Mutational analysis of a minibinder against a corrinoid adenosyltransferase

The binder covers a largely helical surface of the corrinoid adenosyltransferase from Candidatus Shapirobacteria, where aliphatic and aromatic side chains lie beside several acidic ones.

Target sequence: MSIVTKTGDKGETGVMGKRLSKDDVLLETIGELDELMAVMGIVKLKIKINELIIKNINNDLYKISGLLAGWKVEIDLVSKIKKMEDEIYKKEKKMKLVNRFLKPGDDLDVWLNWARTVCRRAERRMVSLNKVEKIDKNILIFINRLSDYLFILSRRQK

Starting minibinder, 64 residues: SDFDRFQDGGSPRARRLFFAAAIRAKRRGEPPPRFSEFPPLSDLPGVESIEEILAEADEILARR

Backbone model:
Amino acid sequence: MSIVTKTGDKGETGVMGKRLSKDDVLLETIGELDELMAVMGIVKLKIKINELIIKNINNDLYKISGLLAGWKVEIDLVSKIKKMEDEIYKKEKKMKLVNRFLKPGDDLDVWLNWARTVCRRAERRMVSLNKVEKIDKNILIFINRLSDYLFILSRRQK
Amino acid sequence: SDFDRFQDGGSPRARRLFFAAAIRAKRRGEPPPRFSEFPPLSDLPGVESIEEILAEADEILARR
């Protein structure tokens, strides 16, 4: 029983019955990555310890946008994912070794949490894109892992 | 390369237009856009719809 899907409850907002094209979905996804890069730029300005890593992630996001748009872009996504996983592991290990109760950070935690919400929205957009145009699964893994990385950064001590 | 120059191309609108043109060129089997094919991309206030950006990209590619 579907109570809301066929009653015209505005599933097609802004266009009278028109469906978004594959190019519309693809450009929207790239737009989400552009917003994520902007928020990550704010994080980079606020954070001193990991700024090079964040700068490199932003460059990777730009290259992913290029891949989605059909450019031939040189990037080893598997290696990039592995580097993020290693950073997450190092930070988790350090938190356990300090043996202290960890709490949300300060102003930086707010920016990191915002960046994480934007990252998760971009991931949802990529999942939707993948349903209509198959994309490299490593792009999906990368965005998912970036969300984990932003979370672990938000849990750091001052 | 021209791809790297688009990264440094400045405004969010300019980047959206670069990628829109790249998407359309790929669909048409055409070469990717070159930086020189775009007019000076000063920022415009506001947000253009995806349909408007794609239409502008089509206009740029049509001038080839």

Binder helix 1 meets the target around Tyr62, and helix 2 crosses target Leu27, Ile30 and Ala69 while pairing with Asp23, Asp34 and Glu133. A binder loop rests against target Trp71, and helix 3 lies near target Asp24. All structures and outcomes described here are computed predictions that remain unverified by experiment.

1. p.Arg13Ala likely makes the binder tighter than the starting design. Neither side chain at this helix 2 position keeps a target contact, although binder Ile50 now reaches target Leu27. The benefit may be indirect, perhaps through alanine's preference for helices. This design becomes the incumbent.

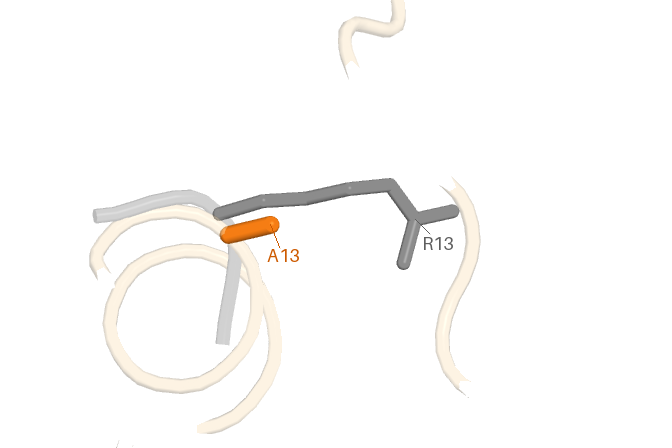
The p.Arg13Ala site, with no target residue near enough to draw; close-ups show old side chains in gray, new ones in orange and target residues in blue. Throughout, dashed lines are the polar contacts of just the one model drawn; some don't hold up in repeat predictions, and the text doesn't count them.

2. Should p.Asp4Glu + p.Leu54Phe be made, recognition of the target is predicted to improve. In binder helix 1, Glu4 grazes target Tyr62, whereas aspartate has no lasting contact. In helix 3, Phe54 offers a larger surface to leucine's partners, target Asp23 and Leu27. Binder Arg16 also gains contact with target Leu27 and a salt bridge to Glu28. Neither mutation can be credited alone, and both are carried forward.

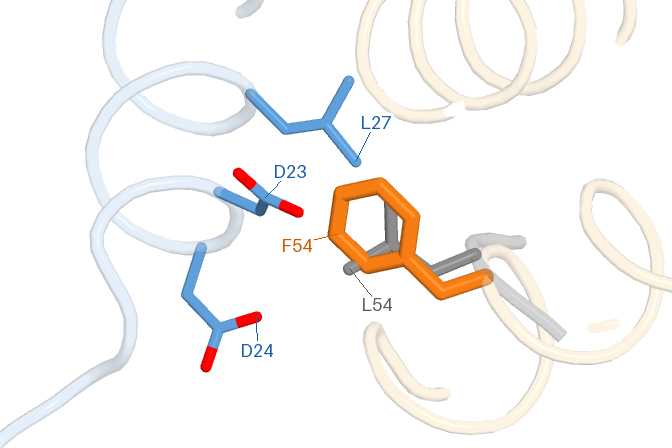
p.Leu54Phe beside target Asp23, Asp24 and Leu27.

3. Under p.Pro32Leu + p.Ser49Thr, predicted affinity falls below the incumbent's. Of these binder loop positions, 32 still touches target Trp71 and 49 remains out of contact. Binder Lys26, however, loses the incumbent's bonds to target Leu68 and Glu133, and binder Arg27 its packing against target Asp23. Proline's rigidity may help position this region.

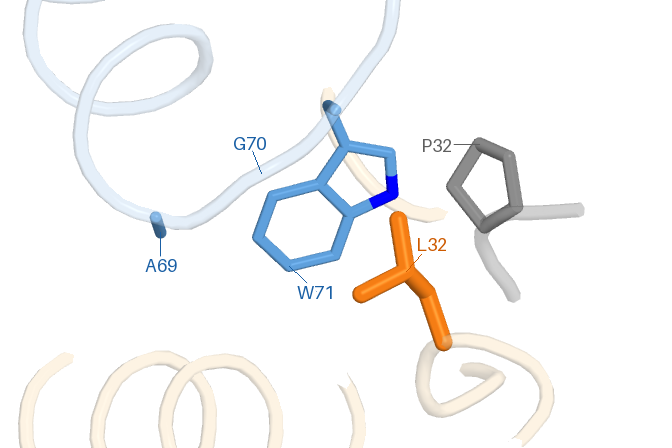
p.Pro32Leu beside target Ala69, Gly70 and Trp71.

4. With p.Lys26Arg, the complex is expected to form about as readily as before. In binder helix 2, lysine hydrogen-bonds to the backbone of target Leu68 and pairs with Glu133, whereas arginine lies against Gly70. The retained positive charge may explain the tolerance. The incumbent stays.

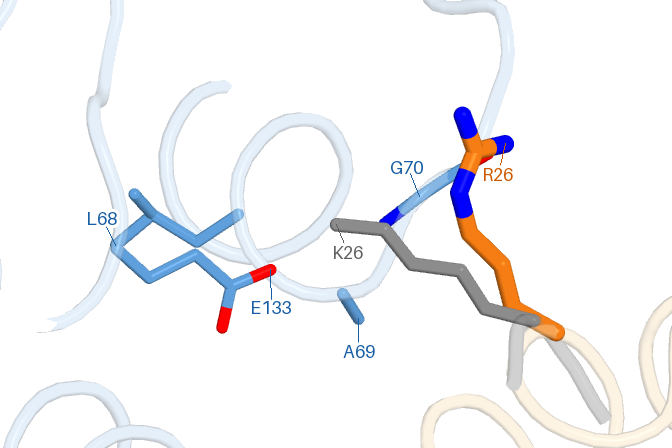
p.Lys26Arg beside target Leu68, Ala69, Gly70 and Glu133.

5. p.Phe19Asp likely makes the binder far looser than the incumbent. The helix 2 phenylalanine sits among target Ile30, Tyr62, Ser65 and Ala69, and the mutant cannot be placed reliably. Exchanging a ring for a small carboxylate in this mostly nonpolar patch probably sacrifices packing and adds a desolvation cost.

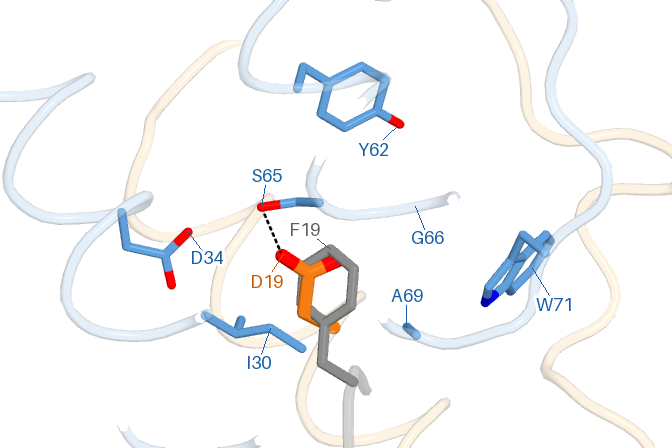
p.Phe19Asp among target Ile30, Asp34, Tyr62, Ser65, Gly66, Ala69 and Trp71.

6. Should p.Gln7Tyr be made, modelled recognition deteriorates. The helix 1 glutamine hydrogen-bonds to target Asn59 and has a backbone hydrogen bond with Tyr62. Tyrosine still touches Tyr62, but bonds instead to target Asp34 and reaches Met37. Binder Phe3 loses target Lys63 and Val73, and binder Phe19 loses Tyr62, suggesting that the ring displaces its neighbours.

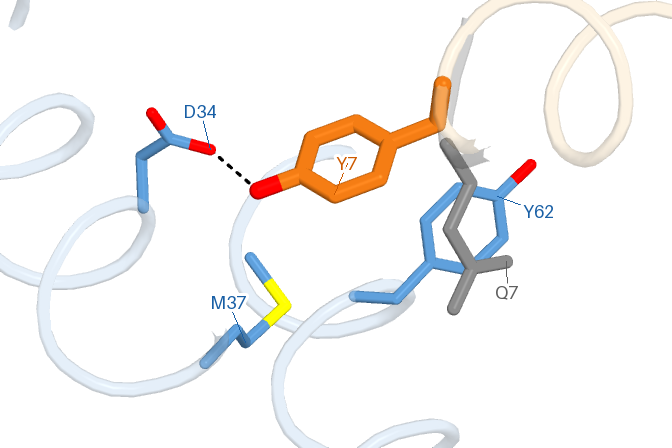
p.Gln7Tyr with target Asp34, Met37 and Tyr62, the old binder overlaid on the new pose.

7. Under p.Lys26Arg + p.Pro32Leu, computed affinity goes down. Binder Arg26 here keeps lysine's bonds and adds target Ala69 and Gly70, while binder Leu32 retains target Trp71. Binder Ile23, however, loses Ala69. Since the arginine alone is about neutral, replacing the proline is the likelier cause.

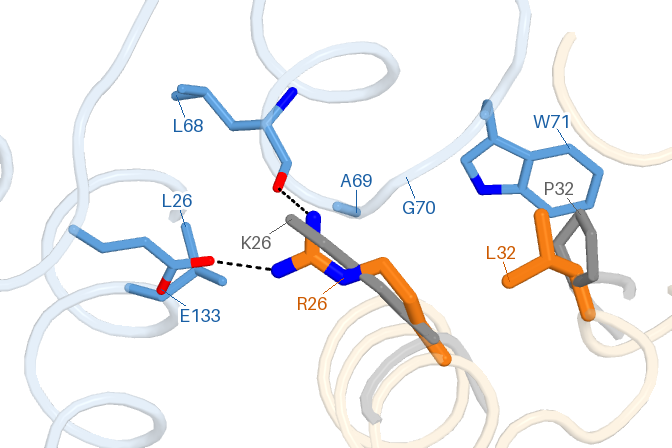
p.Lys26Arg + p.Pro32Leu beside target Leu26, Leu68, Ala69, Gly70, Trp71 and Glu133.

8. With p.Asp8Pro + p.Pro32Leu, the complex is predicted to form far less readily. Binder Leu32 again meets target Trp71. Pro8, unlike aspartate, touches target Tyr62, but binder Gln7 and Phe19 lose their hold on that residue. Proline may distort helix 1, although its effect is not isolated.

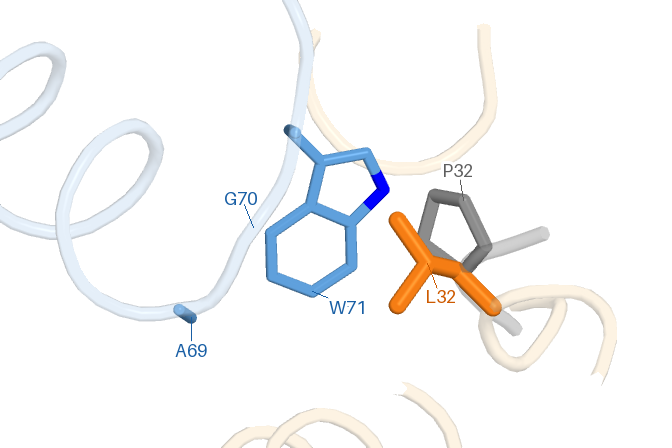
p.Pro32Leu with target Ala69, Gly70 and Trp71.

9. p.Ile23Tyr likely yields a much looser binder. The helix 2 isoleucine fits among target Asp23, Leu26, Leu27 and Ala69; tyrosine gives up Leu27 and hydrogen-bonds to Glu133 and, backbone to backbone, to Ala69. Despite new packing elsewhere, binder Arg16, Ala20 and Lys26 lose their respective links to target Glu28, Leu27 and Leu68. The ring is probably too bulky for this site.

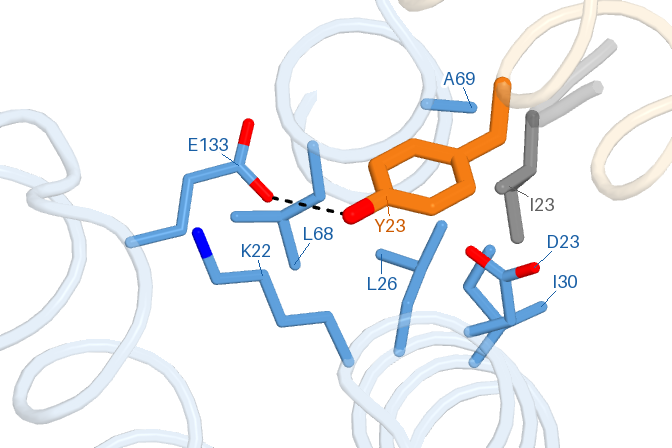
p.Ile23Tyr among target Lys22, Asp23, Leu26, Ile30, Leu68, Ala69 and Glu133.

10. Should p.Arg16Glu be made, recognition is expected to deteriorate sharply. The helix 2 arginine lies against target Leu27 and pairs with Glu28, whereas the mutant has no dependable binding geometry. Charge reversal plausibly turns attraction into repulsion.

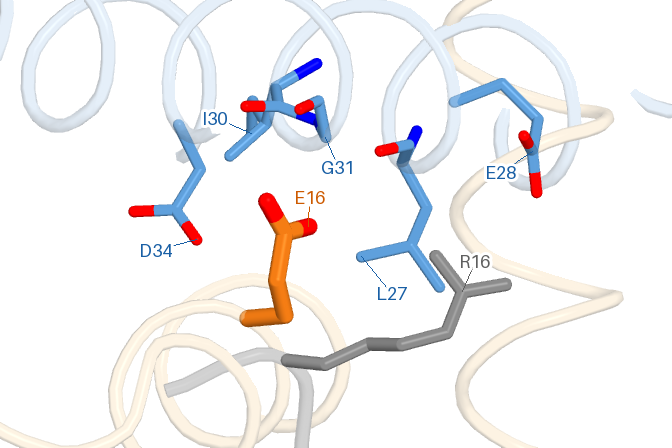
p.Arg16Glu overlaid on the earlier pose, with target Leu27, Glu28, Ile30, Gly31 and Asp34.

11. Under p.Lys26Arg + p.Ile53Leu, predicted affinity declines. Binder Arg26 preserves the bonds to target Leu68 and Glu133 and adds Ala69, while either residue at 53, in helix 3, only brushes target Leu27. Comparison with design 4 points to Leu53 or the combination, but the contacts do not explain the loss.

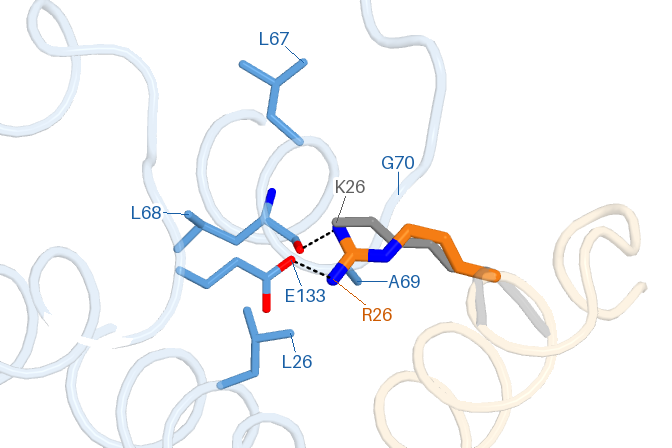
p.Lys26Arg beside target Leu26, Leu67, Leu68, Ala69, Gly70 and Glu133.

12. With p.Ile23Asn + p.Pro33Trp, the modelled complex forms far less readily. In the incumbent, Ile23 occupies the patch around target Leu26 and Leu27, and loop residue Pro33 meets target Trp71; the mutant's placement is uncertain. Polarity at the first site, bulk at the second, or both could be responsible.

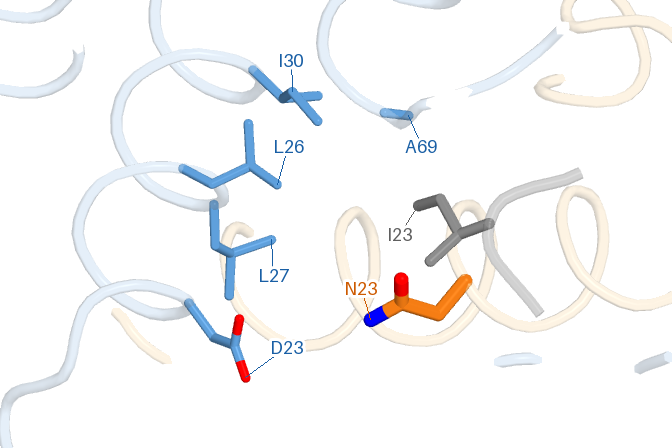
p.Ile23Asn among target Asp23, Leu26, Leu27, Ile30 and Ala69.

13. p.Gln7Leu + p.Arg15Met likely loosens binding relative to the incumbent. Binder Gln7 engages target Asn59 and Tyr62, and Arg15 in binder helix 2 pairs with target Asp34, but neither nonpolar replacement holds a contact. New packing between binder Ala22 and target Ala69 apparently fails to compensate.

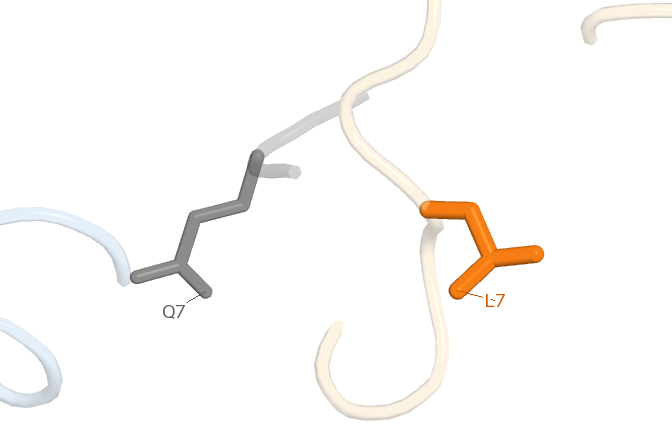
p.Gln7Leu, the old binder overlaid on the new pose, with no target residue near enough to draw.

14. Should p.Gln7Thr + p.Arg16Trp be made, predicted recognition deteriorates greatly. Binder Thr7 still touches target Tyr62, and binder Trp16 target Leu27, but the glutamine's hydrogen bonds and the salt bridge to target Glu28 disappear. Packing alone seems a poor substitute, although the two effects cannot be separated.

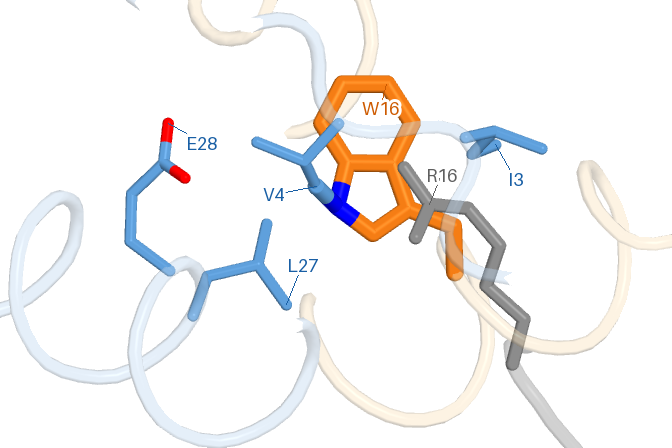
p.Arg16Trp beside target Ile3, Val4, Leu27 and Glu28.

15. Under p.Pro33Met, computed affinity drops steeply. The loop proline rests against target Trp71, and with methionine the binder finds no reliable position. Proline probably both stiffens the loop and presents a compact ring to the indole, which a flexible side chain cannot reproduce.

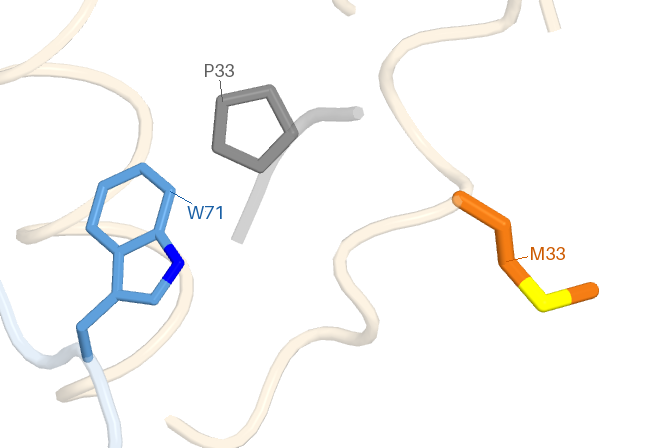
p.Pro33Met overlaid on the earlier pose, with target Trp71.

16. With p.Phe18Tyr + p.Lys26Tyr, the complex is expected to form much less readily. In binder helix 2, position 18 keeps target Trp71, while Tyr26 trades the bonds to target Leu68 and Glu133 for contact with Gly70. Binder Phe3 and Gln7 lose backbone hydrogen bonds with target Tyr62, and binder Ala22 loses Trp71. Design 4 tolerates the same trade at 26, so lost charge, aromatic bulk or the new hydroxyl at 18 may matter more.

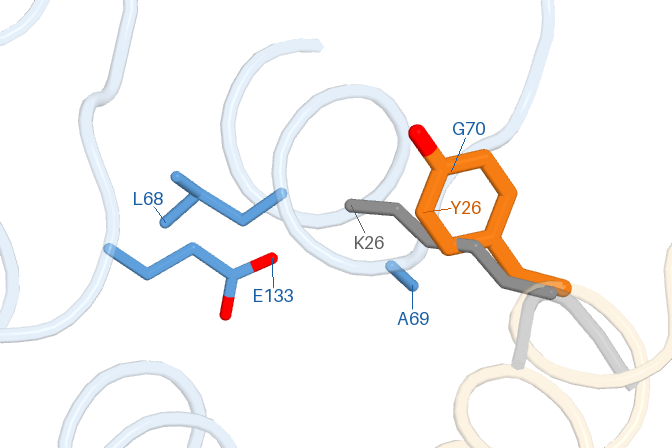
p.Lys26Tyr beside target Leu68, Ala69, Gly70 and Glu133.

The best design overall is design 2, carrying p.Asp4Glu + p.Arg13Ala + p.Leu54Phe. It is predicted to bind far better than the start, with a confidently modelled interface.

Final sequence: SDFERFQDGGSPAARRLFFAAAIRAKRRGEPPPRFSEFPPLSDLPGVESIEEIFAEADEILARR

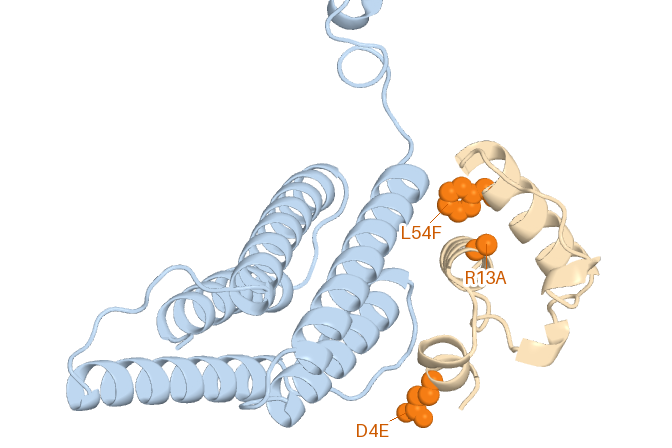
The final complex, with the target pale blue, the binder pale orange and the side chains that differ from the start as orange spheres.

The predictions favor a binder with a nonpolar centre: aromatic Phe3 and Phe19 around target Tyr62, compact aliphatic Ile23 against target Leu26 and Leu27, and Phe18, Ala22, Pro32 and Pro33 around target Trp71. Around this centre, they favor hydrogen-bonding Gln7 and positive side chains at binder positions 15, 16, 24, 26 and 27, facing the target's acids; among the latter, the evidence is clearest for Arg16. Binder Ala13 and the combination of Glu4 with Phe54 are also preferred. The predictions argue against acids at binder positions 16 or 19, tyrosine at 7 or 23, replacement of the two prolines beside Trp71 and, more tentatively, proline within helix 1. New contacts are a poor guide to improvement when they displace established ones.